User: How does this minibinder sit on its target, a VapC family toxin from an Alphaproteobacteria type II toxin-antitoxin system?

Starting design: MKELIEAFAELLGGISEERVKKIFKRMIEVAPSEEVEVLIPPPKSSSSYFRKGEFLIFRVSKKELEKALQ

Target: MTPFVDRLLPIFEAQFGRVATLTPEVSLKAGLLDWSHRDPFDRVLAASAIHYELPLVSADVTFDQLAEQKGWVARIW

The two are predicted to dock like this:
């Protein structure tokens, strides 16, 4: 059974957005982020949100620790 | 109308419509302009579109969000 996201993502990209790629700048920011949380995926997400200055959609309240970081917009849930 | 809510719910792994409506209301509140952009974490499944380190920037107008919330 094809994952639901595989069928829907092209439609979303045509109407609602795009897949962002990891850049060297985001990777470096994730490594240097002044944040005690060490999960690499979460650090990349946080660094991406800061880099693009976009709100992050996430149920994980741990991201709220970043509220005072320059470039952080909001966590939405 | 419900198509957007249902699609967004599925994008996030099947969260409830009530949760989607709360998310949409917050998106309207925080957006600086009519076009709203938010970062969506990659889904749990490995697909050709979502590889490690890839993210979705979801882009939608406030008008579309308001229409979905009616």
């Amino acid at each position: 059974m094809t994952p639901f996201v595989d069928r829907l993502l092209p439609i979303f990209e045509a109407q609602f957005g795009r897949v962002a790629t990891l850049t060297p700048e985001v990777s470096l920011k994730a490594g240097l982020l002044d944040w005690s949380h060490r999960d690499p995926f979460d650090r990349v997400l946080a660094a991406s949100a800061i880099h693009y200055e976009l709100p992050l959609v996430s149920a994980d309240v741990t991201f709220d620790q970043l509220a005072e970081q320059k470039g952080w917009v909001a966590r939405i849930w | 109308m419900k198509e957007l809510i249902e699609a967004f719910a599925e994008l996030l792994g099947g969260i409830s419509e009530e949760r989607v409506k709360k998310i949409f209301k917050r998106m309207i509140e925080v957006a600086p302009s009519e076009e709203v952009e938010v970062l969506i974490p990659p889904p749990k499944s490995s697909s050709s579109y979502f590889r490690k380190g890839e993210f979705l920037i979801f882009r939608v107008s406030k008008k579309e969000l308001e229409k979905a919330l009616q």

Expert: Two binder strands pair with the target's backbone, one at Pro55 and Val57, the other at Phe16, Arg18 and Ala20. The binder's helices cover hydrophobic target residues, including Phe4, Phe12, Ile76 and Trp77. All structures and binding changes here are computed rather than measured, reflecting how a prediction model rates each variant's interface.

User: With that design as the incumbent, what if binder tyrosine 49 goes to arginine and lysine 52 to glutamate?

Expert: Predicted binding stays about level, so neither swap is kept. Binder Arg49 meets target Leu9 as tyrosine does, suggesting that a ring is optional there. Binder Glu52 only grazes target Leu22.

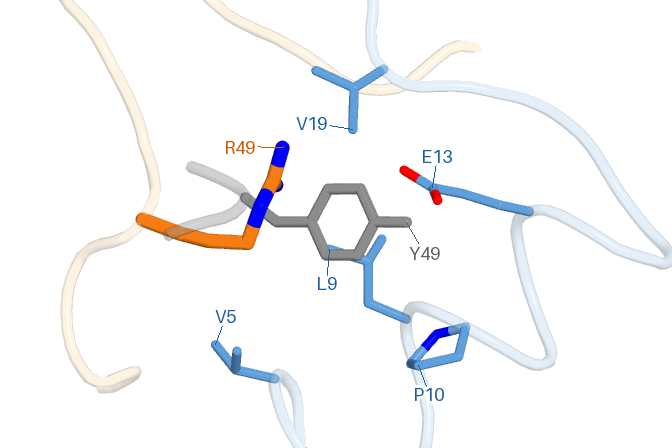
Tyrosine 49 (gray) to arginine (orange), near target Leu9, Glu13 and Val19 (blue). Throughout, dashed lines are the polar contacts of just the one model drawn; the discussion ignores those that don't recur across predictions.

User: What about leucine 39 to arginine, with proline 42 to valine?

Expert: This variant is predicted to weaken binding and is dropped. Binder Leu39, on the first strand, nestles against target Ser48, Ala49 and Leu56. Arginine keeps the backbone pairing and hydrogen-bonds to that serine, but its charge may suit this largely nonpolar site poorly. Binder position 42 also loses a glancing contact with target Leu45, so either swap could be responsible.

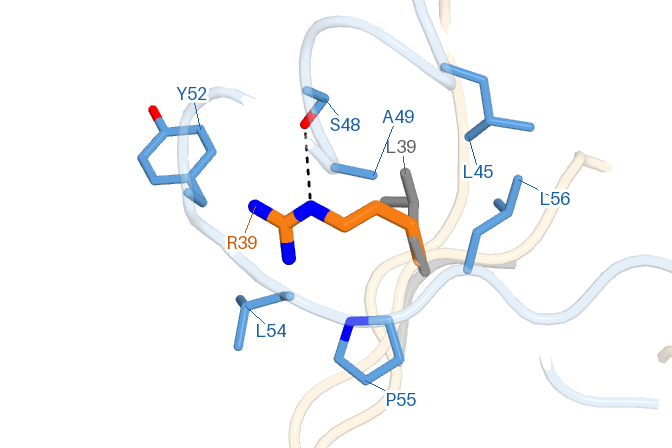
Leucine 39 to arginine, among target Ser48, Ala49, Tyr52 and Leu56.

User: And valine 38 to tyrosine, with serine 48 to asparagine?

Expert: Binding is predicted to weaken, so the incumbent stays. Binder Val38 rests on target Pro55 and Val57, whereas tyrosine trades Val57 for Ile76, which binder Ile23 stops touching. The ring may crowd the neighboring helix, though binder Asn48, now brushing target Asp6, could also contribute.

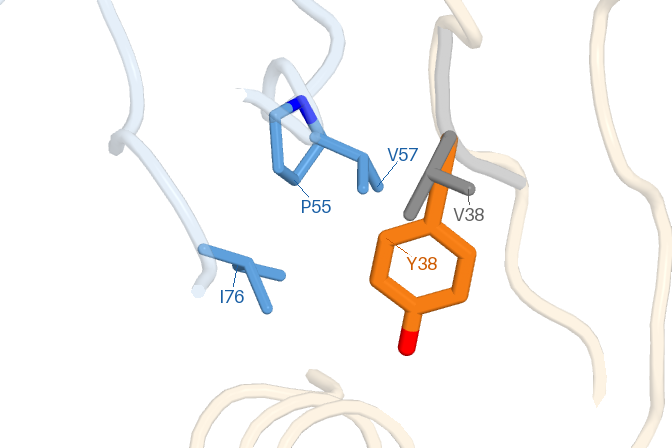
Valine 38 to tyrosine, beside target Pro55, Val57 and Ile76.

User: How do leucine 4 to isoleucine and arginine 59 to glutamine fare?

Expert: They leave predicted binding much the same and are not kept. Binder Ile4 still meets target Phe16. Binder Gln59 retains its backbone bond to that residue and adds a hydrogen bond to target Arg18, without evident net benefit.

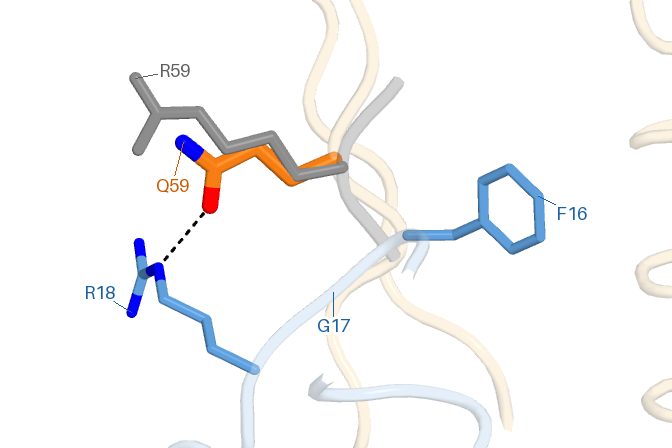
Arginine 59 to glutamine, with target Phe16, Gly17 and Arg18.

User: Glutamate 10 to leucine, plus glutamate 54 to tyrosine?

Expert: No real change in binding is predicted, and the incumbent stands. Binder position 10 stays against target Phe4, and binder position 54 against target Val19. The more hydrophobic side chains find no new partners.

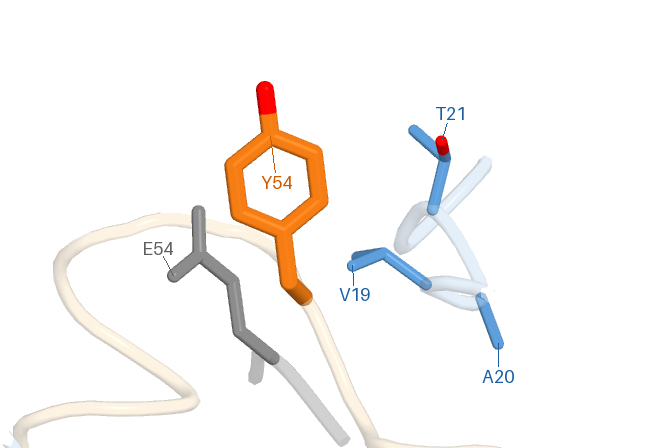
Glutamate 54 to tyrosine, near target Val19, Ala20 and Thr21.

User: What happens with arginine 26 to lysine and proline 43 to alanine?

Expert: Predicted binding holds steady, so neither carries forward. On the binder's second helix, Lys26 preserves the positive charge and the contact with target Ile76, adding packing and a hydrogen bond to target Trp77. Binder position 43 has no stable partner either way.

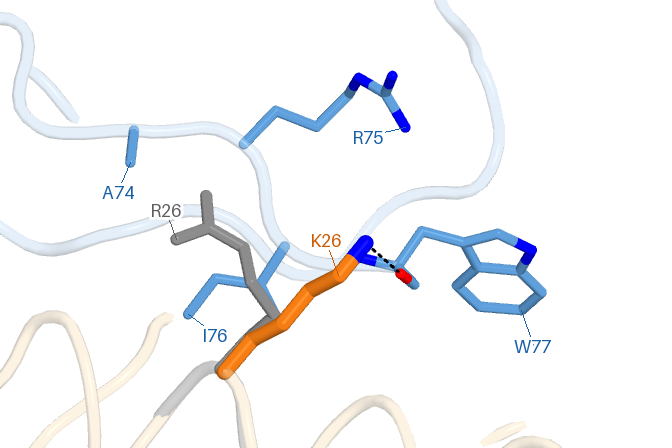
Arginine 26 to lysine, beside target Ile76 and Trp77.

User: And arginine 26 to asparagine, with phenylalanine 55 to leucine?

Expert: The variant is predicted to bind about as well as the incumbent, which remains. Binder Asn26 trades packing on target Ile76 for a hydrogen bond to the backbone of Trp77. Binder Leu55 loses target Val44 and Ser48 but keeps Leu45 and the backbone bond to Ala20, which may be enough.

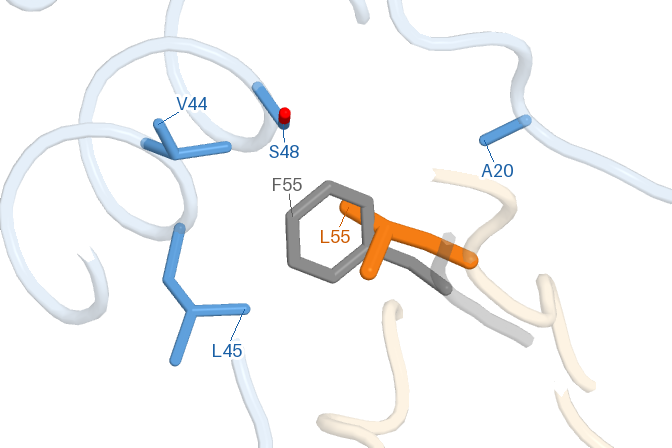
Phenylalanine 55 to leucine, with target Ala20, Val44, Leu45 and Ser48.

User: What of glutamate 37 to glutamine and arginine 59 to methionine?

Expert: The predicted effect on binding is negligible, and both are set aside. Binder Gln37 still touches target Leu54. Binder Met59 lies along target Gly17 and Arg18 and keeps the bond to Phe16, as befits an interaction between backbones.

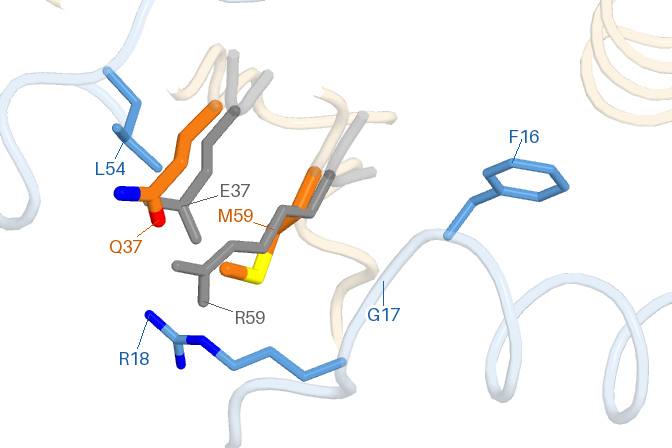
Arginine 59 to methionine and glutamate 37 to glutamine, with target Phe16, Gly17, Arg18 and Leu54.

User: How about proline 41 to arginine and glycine 53 to phenylalanine?

Expert: This pair is predicted to strengthen binding, making a new incumbent. Binder Gly53, in a loop, hardly reaches the target, whereas phenylalanine settles against target Leu22, Phe41 and Val44. Covering that hydrophobic patch is a plausible cause, though the swaps are not separated. Binder Arg41 keeps target Leu45 but lets go of Val57.

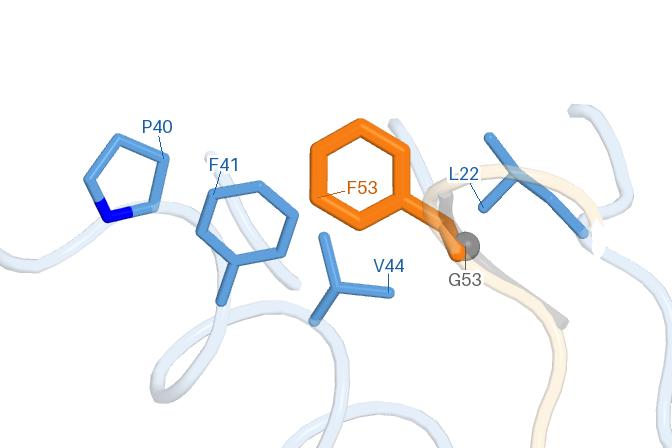
Glycine 53 to phenylalanine, with target Leu22, Pro40, Phe41 and Val44.

User: From there, arginine 19 to glutamate and leucine 56 to valine?

Expert: Together they are predicted to weaken binding and are discarded. Binder Arg19 lies against target Trp77, a contact glutamate loses, perhaps because an aromatic ring favors a long, positive side chain. Binder position 56 also shifts from target Arg18 to Phe16, and binder Phe53 leaves target Phe41, so the cause is uncertain.

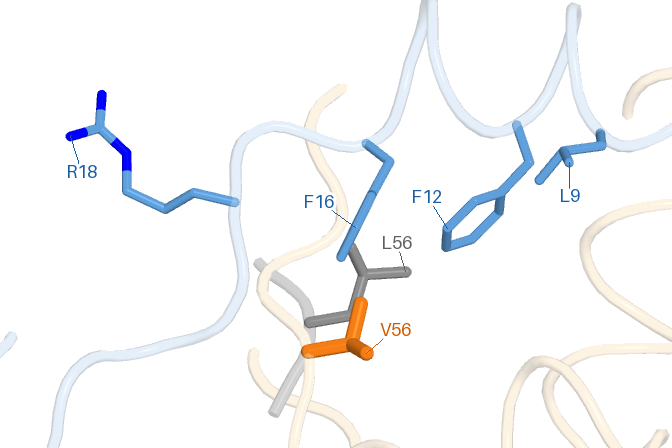
Leucine 56 to valine, near target Leu9, Phe12, Phe16 and Arg18.

User: Leucine 11 to phenylalanine, with methionine 27 to serine?

Expert: Modelled binding is about equal, leaving the incumbent in place. Binder position 11 moves from target Phe12 to Phe4 and Leu8, while binder position 27 still skims target Ile76. The first helix gains a salt bridge to target Arg7, possibly offset by the second strand losing its backbone bond to target Phe16.

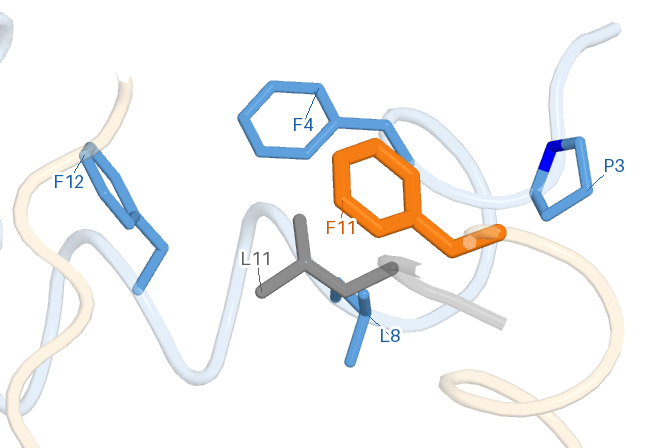
Leucine 11 to phenylalanine, among target Phe4, Leu8 and Phe12.

User: What about methionine 1 to isoleucine and glycine 14 to leucine?

Expert: The prediction is weaker binding, so neither stays. Neither position touches the target steadily, before or after, although binder Leu11 loses target Phe12 and binder Lys52 loses target Phe41. Glycine may allow a loop shape that leucine resists, but the contacts do not settle this.

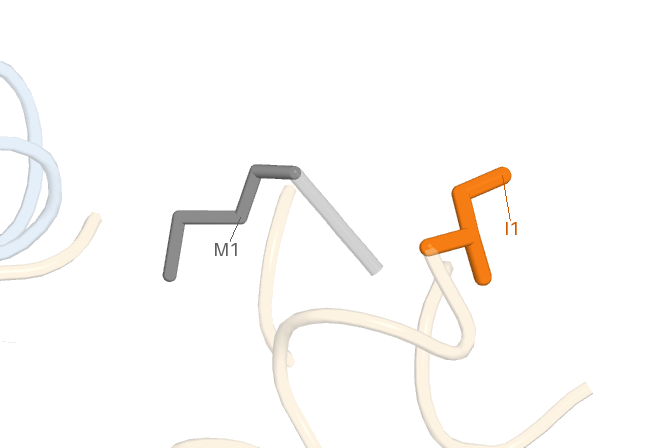
Methionine 1 to isoleucine, with the old binder overlaid on the new pose and no target residue nearby.

User: And methionine 1 to serine, with serine 45 to alanine?

Expert: Binding is predicted to strengthen, and this variant becomes the incumbent. Neither loop position has a stable target partner in either design, so the contacts leave the gain unexplained.

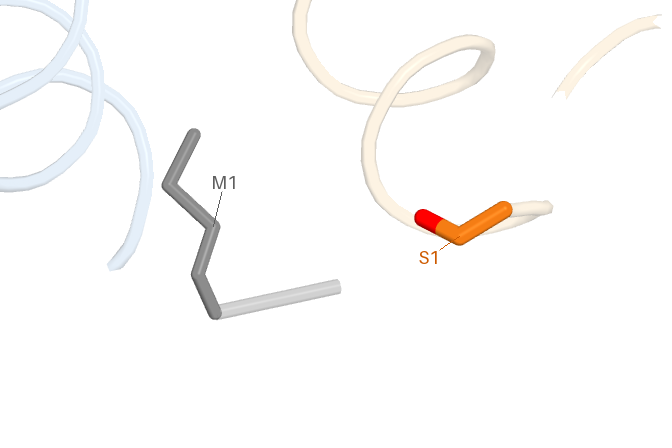
Methionine 1 to serine, with the old binder overlaid on the new pose and no target residue nearby.

User: How do leucine 11 to threonine and leucine 12 to phenylalanine compare?

Expert: Predicted binding barely moves, and neither is adopted. Binder position 11 switches from target Phe12 to Leu8, and binder position 12 loses target Val57. New contacts between the first helix and target Arg7 and Ile11 may compensate.

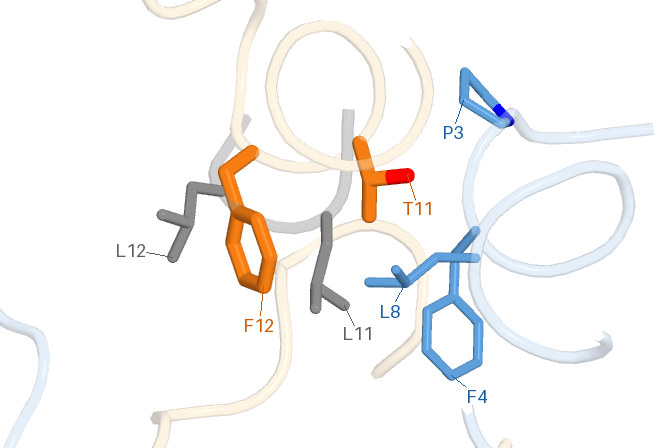
Leucine 11 to threonine and leucine 12 to phenylalanine, overlaid near target Pro3, Phe4 and Leu8.

User: Glutamate 10 to alanine, plus serine 46 to phenylalanine?

Expert: These swaps are predicted to strengthen binding, and both join the incumbent. Binder Phe46 reaches target Leu8 from a loop position where serine has no steady partner. Binder position 10 sheds its charge and moves from target Val5 to Phe4. Both changes plausibly suit this nonpolar surface, and neither can take sole credit.

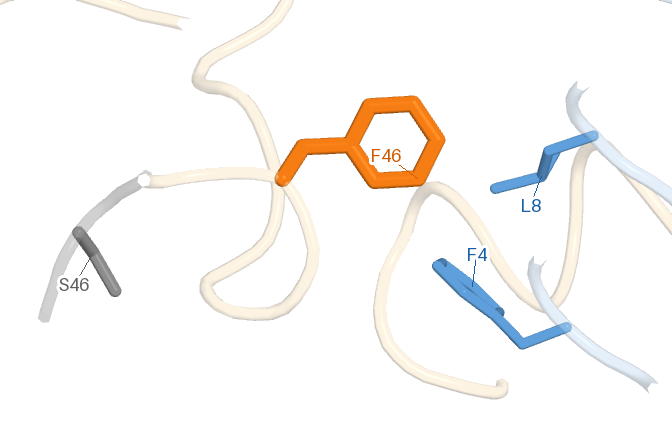
Serine 46 to phenylalanine, overlaid beside target Phe4 and Leu8.

User: What about isoleucine 40 to leucine and phenylalanine 50 to methionine?

Expert: Binding is expected to be essentially unchanged, so the incumbent holds. Binder Leu40 keeps target Val57, and binder Met50 keeps target Val19, suggesting that both sites accept other hydrophobic shapes.

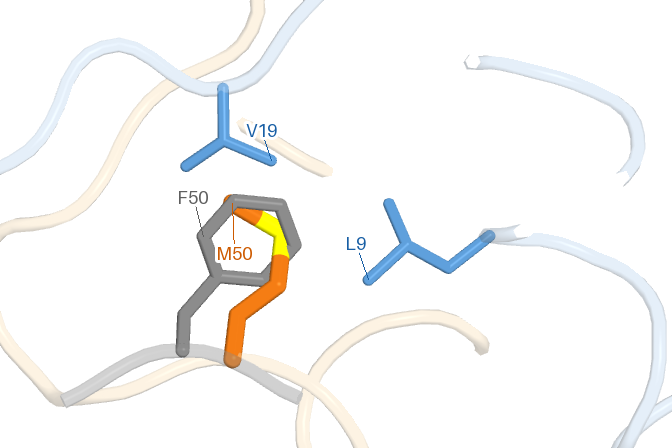
Phenylalanine 50 to methionine, near target Leu9 and Val19.

User: Which design comes out best?

Expert: The incumbent, predicted to bind far more strongly than the start. It carries methionine 1 to serine, glutamate 10 to alanine, proline 41 to arginine, serine 45 to alanine, serine 46 to phenylalanine and glycine 53 to phenylalanine. In its confidently modelled interface, binder Arg41 forms a salt bridge with target Asp42, and binder Ala45 now touches target Phe4.

Final design: SKELIEAFAALLGGISEERVKKIFKRMIEVAPSEEVEVLIRPPKAFSSYFRKFEFLIFRVSKKELEKALQ

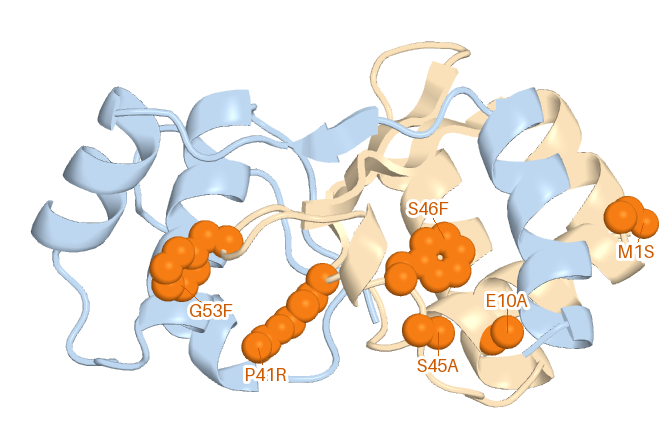
The final complex, with the target pale blue, the binder pale orange and the changed side chains as orange spheres.

User: So what does this target want from a binder?

Expert: The predictions favor two strands paired with the target's backbone through binder positions 39, 55 and 57, surrounded by hydrophobic packing. That means aliphatic side chains at binder positions 38 to 40, with binder Arg19 and Ile23 against target Trp77. They also favor loops that cover nonpolar patches: binder Phe53 on target Leu22, Phe41 and Val44, and binder Phe46 on target Leu8, accompanied by binder Arg41 and Ala10.

Binder positions 26, 49 and 59 appear tolerant, and extra hydrogen bonds at 26 and 59 bring no clear predicted gain. The predictions argue against arginine at binder position 39, a bulky ring at 38, glutamate at 19 with valine at 56, and possibly replacing Gly14. Since every swap comes paired with another, each single-position preference remains an inference.